User: The target is a DUF3310 domain-containing protein from an unclassified Sourvirus, possibly just one domain of it. The starting binder is an 86-residue minibinder.

Target: MSEPDHDPVNHPRHYTAHPSGVEAIEVTRLLPFDIGNAVKYVWRADLKNGTQDYDKALWYLDDALAFMPGPDPRPQAFLMTYLSLGQLTRLLAKVVDHEPKPDHRIFYRHIAAGDIVRARVLVESIVGDPDA

Starting binder: MEEKLSKLTIKELALIIVVLIREEGNFSKANEYAKKLAEISWDNDDIFEVTKEQKEKYMKDPEKARKEVIKIAKEHGLDELEEIFQ

Predicted complex (target, then binder):
């Protein structure tokens, strides 16, 4: 009863099968915890839990926004929390270039810009119109 | 350092991350622990519930949560983490 192909060590297909050849963890390890987890859940949503994953992403985006100063956190504040911004930007550009879903392309662009407010609005719109 | 991090539970890692972000704004240090958490729990759906639980624990009593992190740091010999909270 042997499975044909199995990647047991933290490399499931929903994180490794992206058309860009970039794995989700390559991106998320360069982001702070909340933002990285939001990216993780958007990344896997079509392949695993759909709407439930988008809801988890919203939770993490809300958590990130709740602890930044000011009523309208500026993208620059979030960019200051990113690790290796140049590498992150290059990876996300590659992801966007090969991402078939327009909603996800927009999301990744907002993440790369540090615009967590717009990233959250985008994910919320996906949850409100799941058949789009 | 890596060996010491491998002894931390998912709950302990999540609490450390929450406290580092909220108390110190130390995203760089918090990210070190987040990388370890990701390694041991990358496809573990319970991580969402554990993270939410630890945030709720912190919000109810931040000082107790901070003291718990100091205790974890001492128990595991995480000198840099302990120094942050003194």
């Amino acid at each position: 009863m042997s499975e044909p192909d199995h990647d047991p060590v933290n490399h499931p297909r929903h994180y490794t099968a992206h058309p860009s050849g970039v794995e989700a963890i390559e991106v998320t390890r360069l982001l702070p915890f909340d933002i990285g987890n939001a990216v993780k859940y958007v990344w896997r949503a079509d392949l695993k839990n759909g709407t439930q994953d988008y809801d988890k992403a919203l939770w993490y985006l809300d958590d990130a926004l709740a602890f930044m100063p000011g009523p309208d956190p500026r993208p620059q504040a979030f960019l200051m929390t990113y690790l290796s911004l140049g590498q992150l930007t290059r990876l996300l550009a590659k992801v966007v270039d090969h991402e078939p879903k327009p909603d996800h392309r927009i999301f990744y662009r907002h993440i790369a810009a540090g615009d967590i407010v717009r990233a959250r609005v985008l994910v919320e719109s996906i949850v409100g119109d799941p058949d789009a | 350092m890596e060996e010491k991090l491998s002894k931390l539970t998912i709950k302990e890692l999540a609490l450390i991350i929450v406290v580092l972000i909220r108390e110190e704004g130390n995203f760089s240090k918090a990210n070190e622990y987040a990388k370890k958490l990701a390694e041991i729990s990358w496809d573990n759906d319970d991580i969402f519930e554990v993270t939410k639980e630890q945030k709720e624990k912190y919000m109810k009593d931040p000082e107790k949560a901070r003291k718990e992190v100091i205790k974890i740091a001492k128990e595991h010999g995480l000198d840099e983490l302990e120094e942050i909270f003194q």

Where is the site?

Model: It is mostly helical, with the target's F33, Y15, I25, W59 and Y60 offering nonpolar surface, and R44, K48 and D63 supplying charge. Nothing here is measured in a lab: structures and outcomes alike are computed. Each step mutates the parent sequence, the best design so far, which only a better variant replaces.

User: Describe how the D43L variant binds compared with the parent sequence.

Model: It is predicted to bind more weakly. The binder's loop aspartate forms salt bridges with the target's R44 and K48 and a hydrogen bond with H14. Leucine can make none of these, which may explain why no reliable pose emerges.

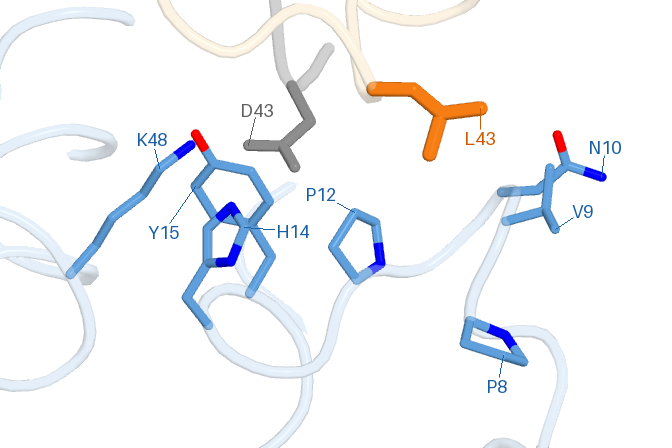
D43L near the target's P12, H14, Y15 and K48, with the old side chain gray, the new orange and target residues blue. These views use one predicted model apiece and draw its polar contacts as dashes; the description keeps to bonds found in a majority of the models.

User: Rate F27E+A38W as a modification.

Model: Most likely very beneficial to binding, so it becomes the parent sequence. In binder helix 3, A38 has no steady contact, whereas tryptophan spreads over the target's T28, R29, F33 and G36 and hydrogen-bonds to N37. Binder position 27 trades the target's T81 for P32. The large ring plausibly fills empty space, though neither mutation is tested alone.

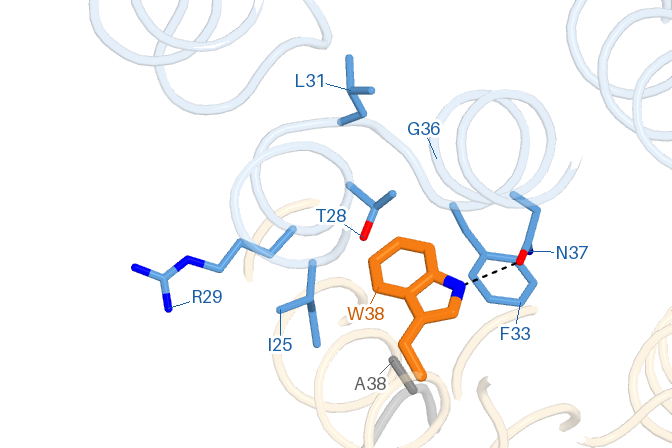
A38W beside the target's T28, R29, F33, G36 and N37.

User: Could V18F+S41Y+I47Y weaken the interaction?

Model: Unlikely; it is predicted to strengthen it, and becomes the parent sequence. Binder position 18, in helix 2, now reaches the target's F33. In helix 4, Y47 replaces glancing contacts with packing against the target's N37, K40 and Y41, plus a hydrogen bond to N37. Binder position 41 still only grazes target K40. Together, the gains apparently outweigh two salt bridges lost by binder D45.

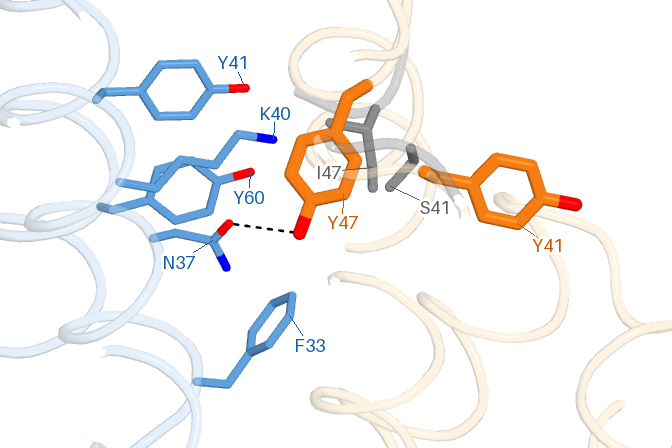
I47Y and S41Y near the target's N37, K40 and Y41.

User: How does E39F+Y47S compare?

Model: It is predicted to bind far more weakly, with no dependable pose. Serine is probably too short to keep the tyrosine's contacts with target N37, K40 and Y41. Binder E39, which rests on target I25, changes too, so the cause is unresolved.

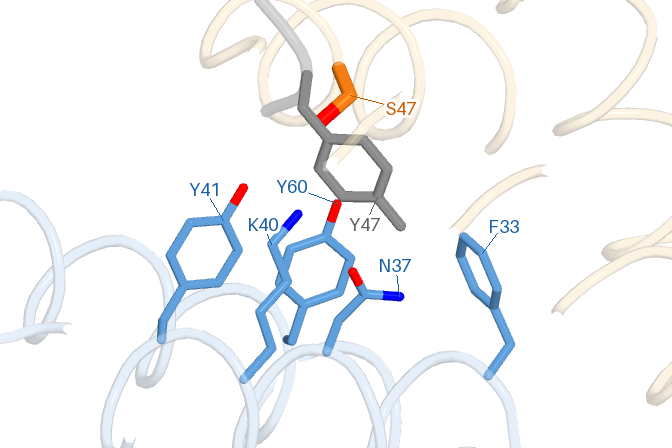
Y47S near the target's N37, K40 and Y41.

User: How would you rate E27L+N31D?

Model: Most likely very harmful; the model cannot place the binder with confidence. Leucine cannot keep binder E27's hydrogen bond to the backbone of target F33. Binder N31, which brushes target R29 and L31, also turns negative. Either could matter.

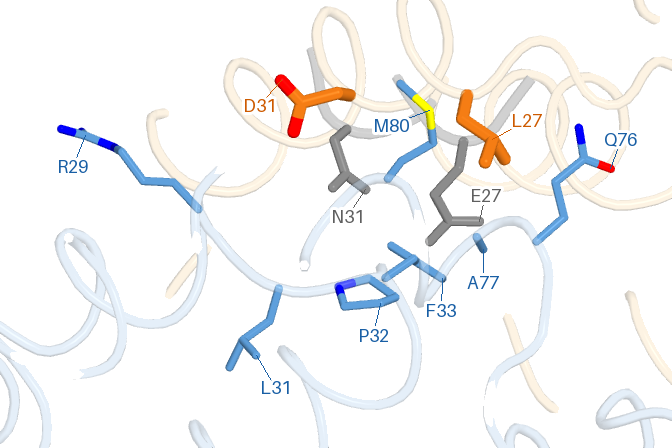
E27L and N31D near the target's R29, L31, P32 and F33.

User: Could F18Q+L37V+D45S weaken binding?

Model: Yes, severely in the prediction, which settles on no pose. Binder F18 and L37 both lie against target F33, and a polar glutamine and shorter valine probably cover that ring poorly. Serine also forfeits binder D45's salt bridge with target K48.

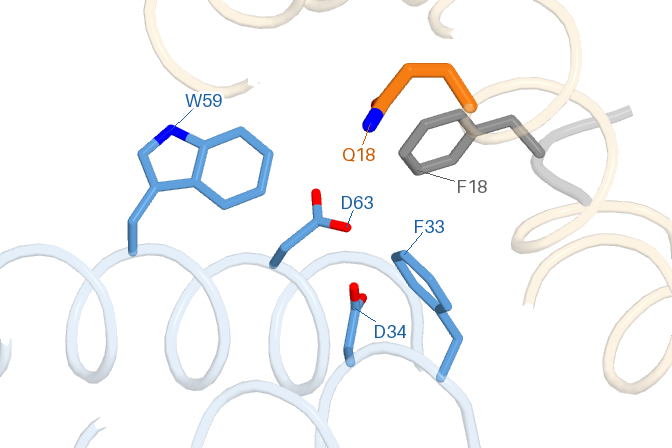
F18Q near the target's F33, D34, W59 and D63.

User: Describe the L37Y+W42M+Y47V variant.

Model: It is expected to bind more weakly. Binder position 37 still meets target F33, and methionine keeps loop residue W42's backbone hydrogen bond to target K40. Valine, however, only skims target K40 and Y41, and both binder positions 47 and 38 lose their hydrogen bonds to target N37. Those losses may explain the decline.

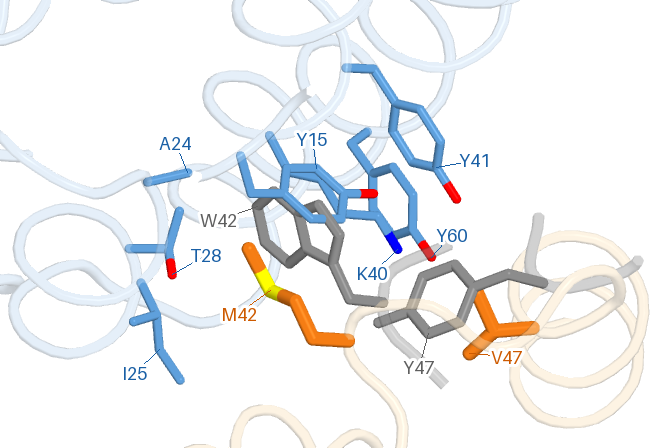
W42M and Y47V near the target's Y15, A24, K40 and Y41.

User: Rate E39P.

Model: Very harmful, most likely, leaving no trustworthy pose. Binder E39 touches target I25 from helix 3, right beside W38. Proline lacks the backbone NH a helix needs, so it may distort this stretch.

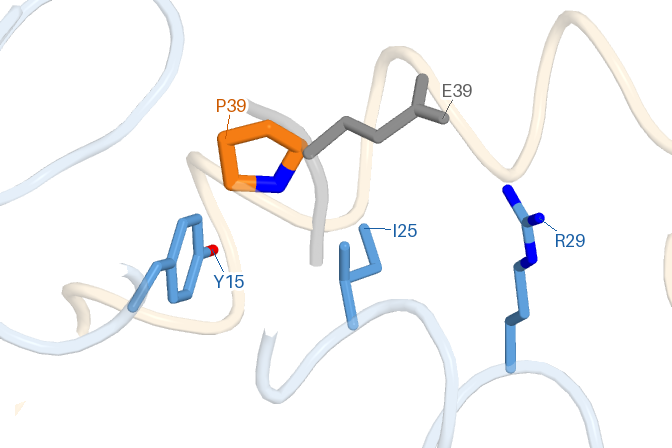
E39P near the target's Y15, I25 and R29.

User: Could I17L+F48P weaken the interaction?

Model: Yes, it likely weakens it greatly, and no clear pose remains. Binder F48 lies against the target's K56, W59 and Y60; proline removes that ring and may disturb helix 4. I17L also reshapes a side chain touching target F33.

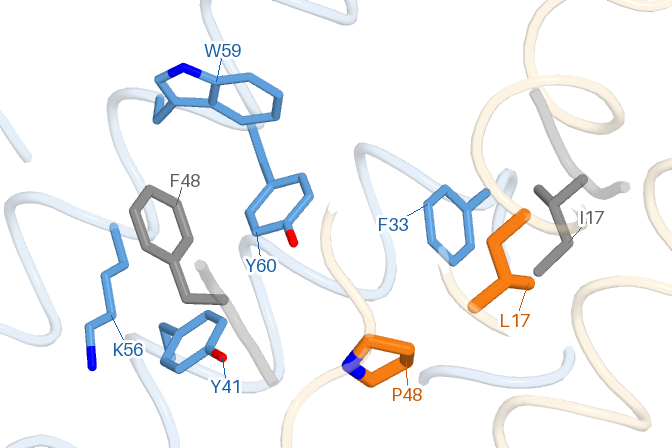
F48P and I17L, laid onto the parent's pose, near the target's F33, K56, W59 and Y60.

User: How does F48Y compare with the parent sequence?

Model: It is predicted to bind far more weakly, without a reliable pose. Only a hydroxyl is added, suggesting that the space beside target K56, W59 and Y60 has no room or no partner for it.

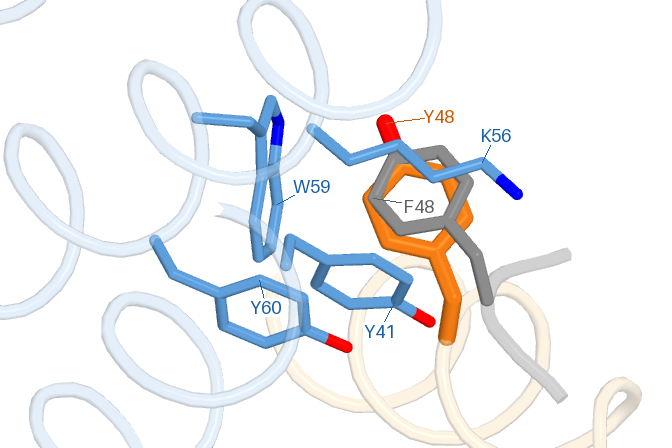
F48Y near the target's K56, W59 and Y60.

User: What is your rating of L20A?

Model: Most likely very harmful. Neither side chain at this helix 2 position steadily touches the target, yet the pose shifts: binder Y47 leaves target K40, and binder K55 and M59 leave target F67. Leucine may support the binder's own fold.

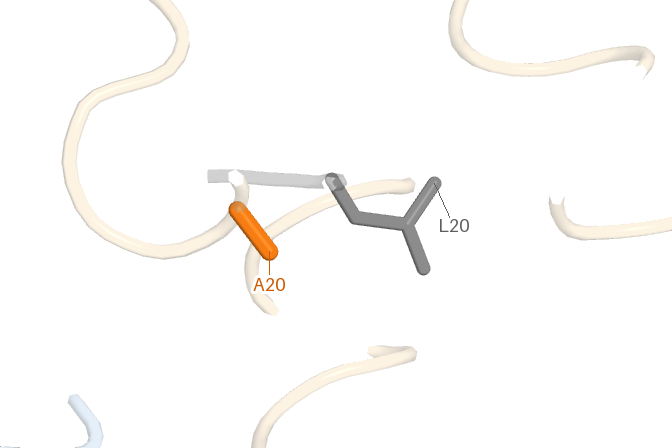
L20A, with no target residue close enough to draw.

User: Might Y41L+D43L+F48Y weaken binding?

Model: Yes, a large loss is predicted, with no settled pose. D43L removes salt bridges to target R44 and K48, F48Y alters the ring against target W59 and Y60, and each is unfavorable alone. Little can be inferred about binder Y41, which merely grazes target K40.

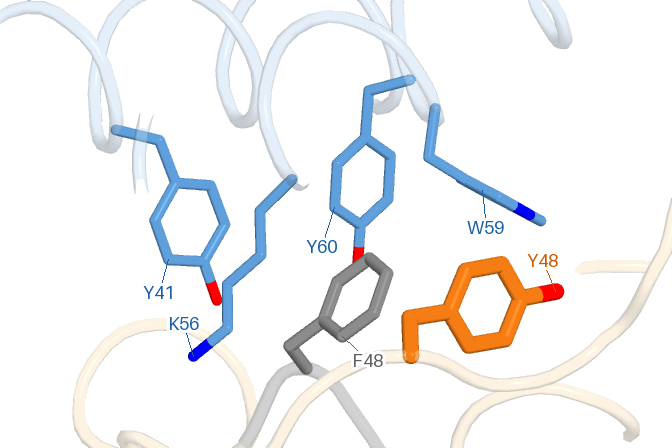
F48Y beside the target's Y41, K56, W59 and Y60.

User: Describe how W38H+W42Q binds.

Model: Far more weakly, the model predicts, and in a shifted pose. Histidine only brushes the surface binder W38 covers and loses the hydrogen bond to target N37. Glutamine keeps the backbone bond to target K40 but packs only against I25. Both smaller, more polar residues probably bury too little surface.

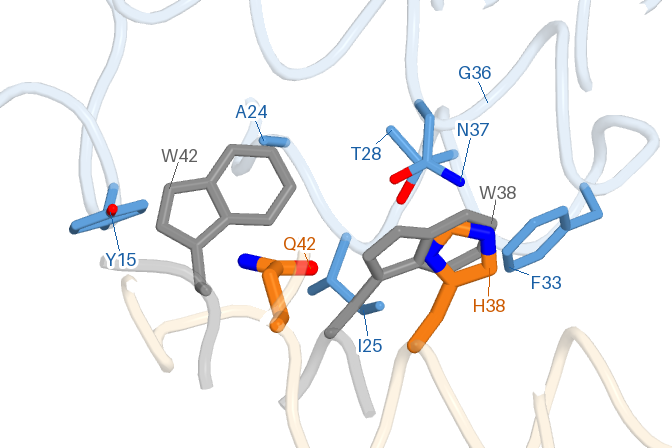
W38H and W42Q near the target's I25, T28, F33 and N37.

User: Rate I17K+W38Y+K55T.

Model: Very harmful, most likely; no convincing pose appears. Lysine brings charge to a nonpolar contact with target F33, tyrosine offers less surface than binder W38, and threonine gives up binder K55's salt bridge with target D63. Any of these could contribute.

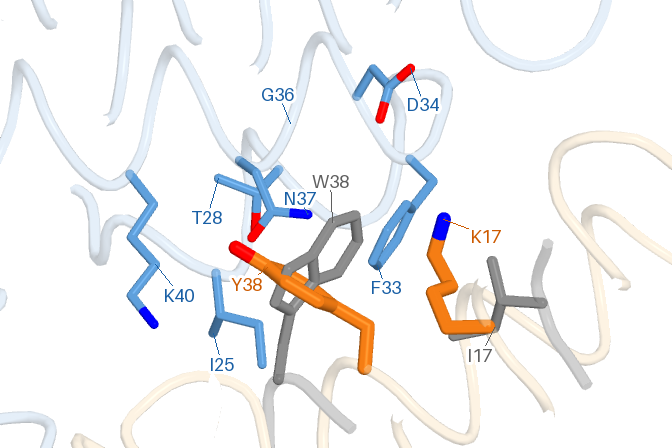
W38Y and I17K, laid onto the parent's pose, near the target's T28, F33 and N37.

User: Could I17L+E39A weaken the interaction?

Model: Yes, it likely weakens it sharply, leaving the pose uncertain. Binder I17 touches target F33, and binder E39 touches target I25. These modest contacts do not readily explain so large an effect, and neither mutation is isolated.

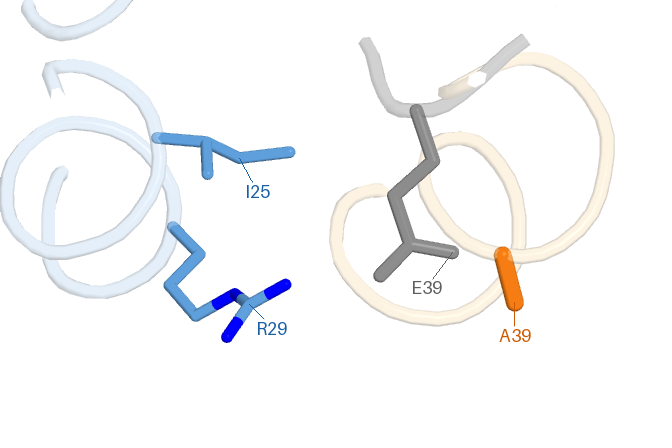
E39A, laid onto the parent's pose, near the target's I25 and R29.

User: How does T51A compare?

Model: It is predicted to bind more tightly and becomes the parent sequence. In binder helix 4, threonine's hydrogen bond to target Y60 gives way to simple packing. Binder F18 gains target W59, although binder Y47 and K55 shed some packing. Alanine is small and favors helices, so it may let the surfaces fit better.

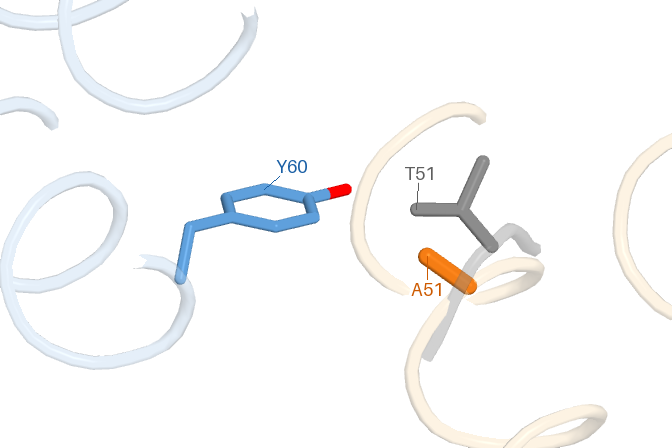
T51A beside the target's Y60.

User: How would you rate W38A+D43T?

Model: Most likely very harmful, and the pose moves. Of binder W38's broad patch, alanine keeps only target F33. Threonine makes no steady contact, giving up binder D43's links to target P12, H14 and K48. Both losses plausibly contribute.

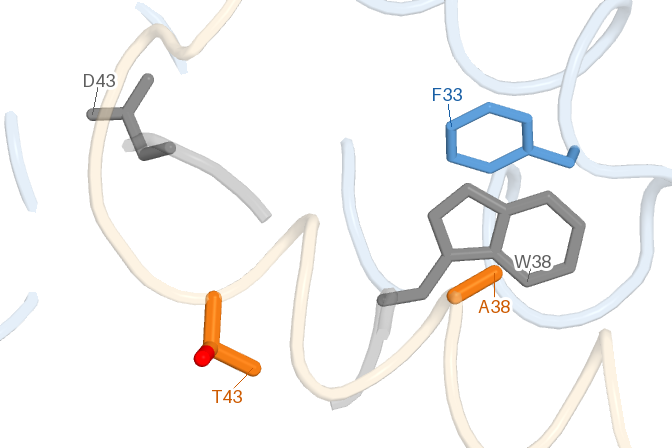
W38A and D43T, with the old binder laid onto the new pose, near the target's F33.

User: Which design is best overall?

Model: The one carrying V18F+F27E+A38W+S41Y+I47Y+T51A. It has a confidently modelled interface and is predicted to bind far better than the start.

Final binder: MEEKLSKLTIKELALIIFVLIREEGNESKANEYAKKLWEIYWDNDDYFEVAKEQKEKYMKDPEKARKEVIKIAKEHGLDELEEIFQ

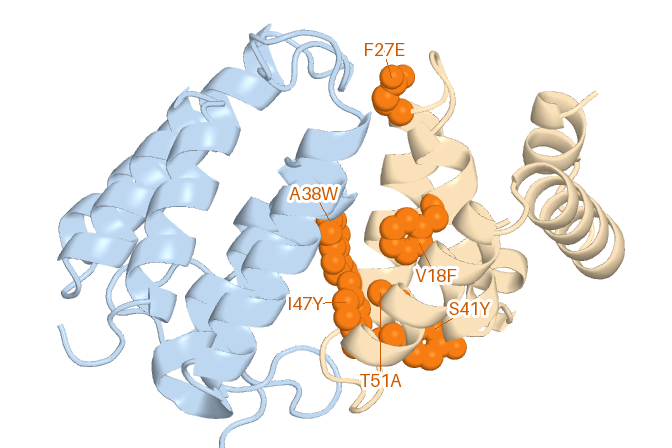
The final complex, with the target pale blue, the binder pale orange and side chains that differ from the start as orange spheres.

User: What does this target want from a binder?

Model: The predictions favor nonpolar cover for target F33 from binder I17, F18, A34 and L37. They favor tryptophans at binder positions 38 and 42, spanning the target's I25 and T28, with W38 and Y47 hydrogen-bonding to target N37. Much of that evidence comes from combined mutations.

Against target W59 and Y60, they favor phenylalanine at binder position 48 and a small alanine at 51. Complementary charges complete the interface: binder D43 meets target K48, while binder R22 and K55 meet target D63.

They argue against shrinking the aromatic residues, placing proline in the contacting helices, adding a hydroxyl to binder F48, removing binder D43's charge, or trimming binder L20, even though it makes no steady contact with the target.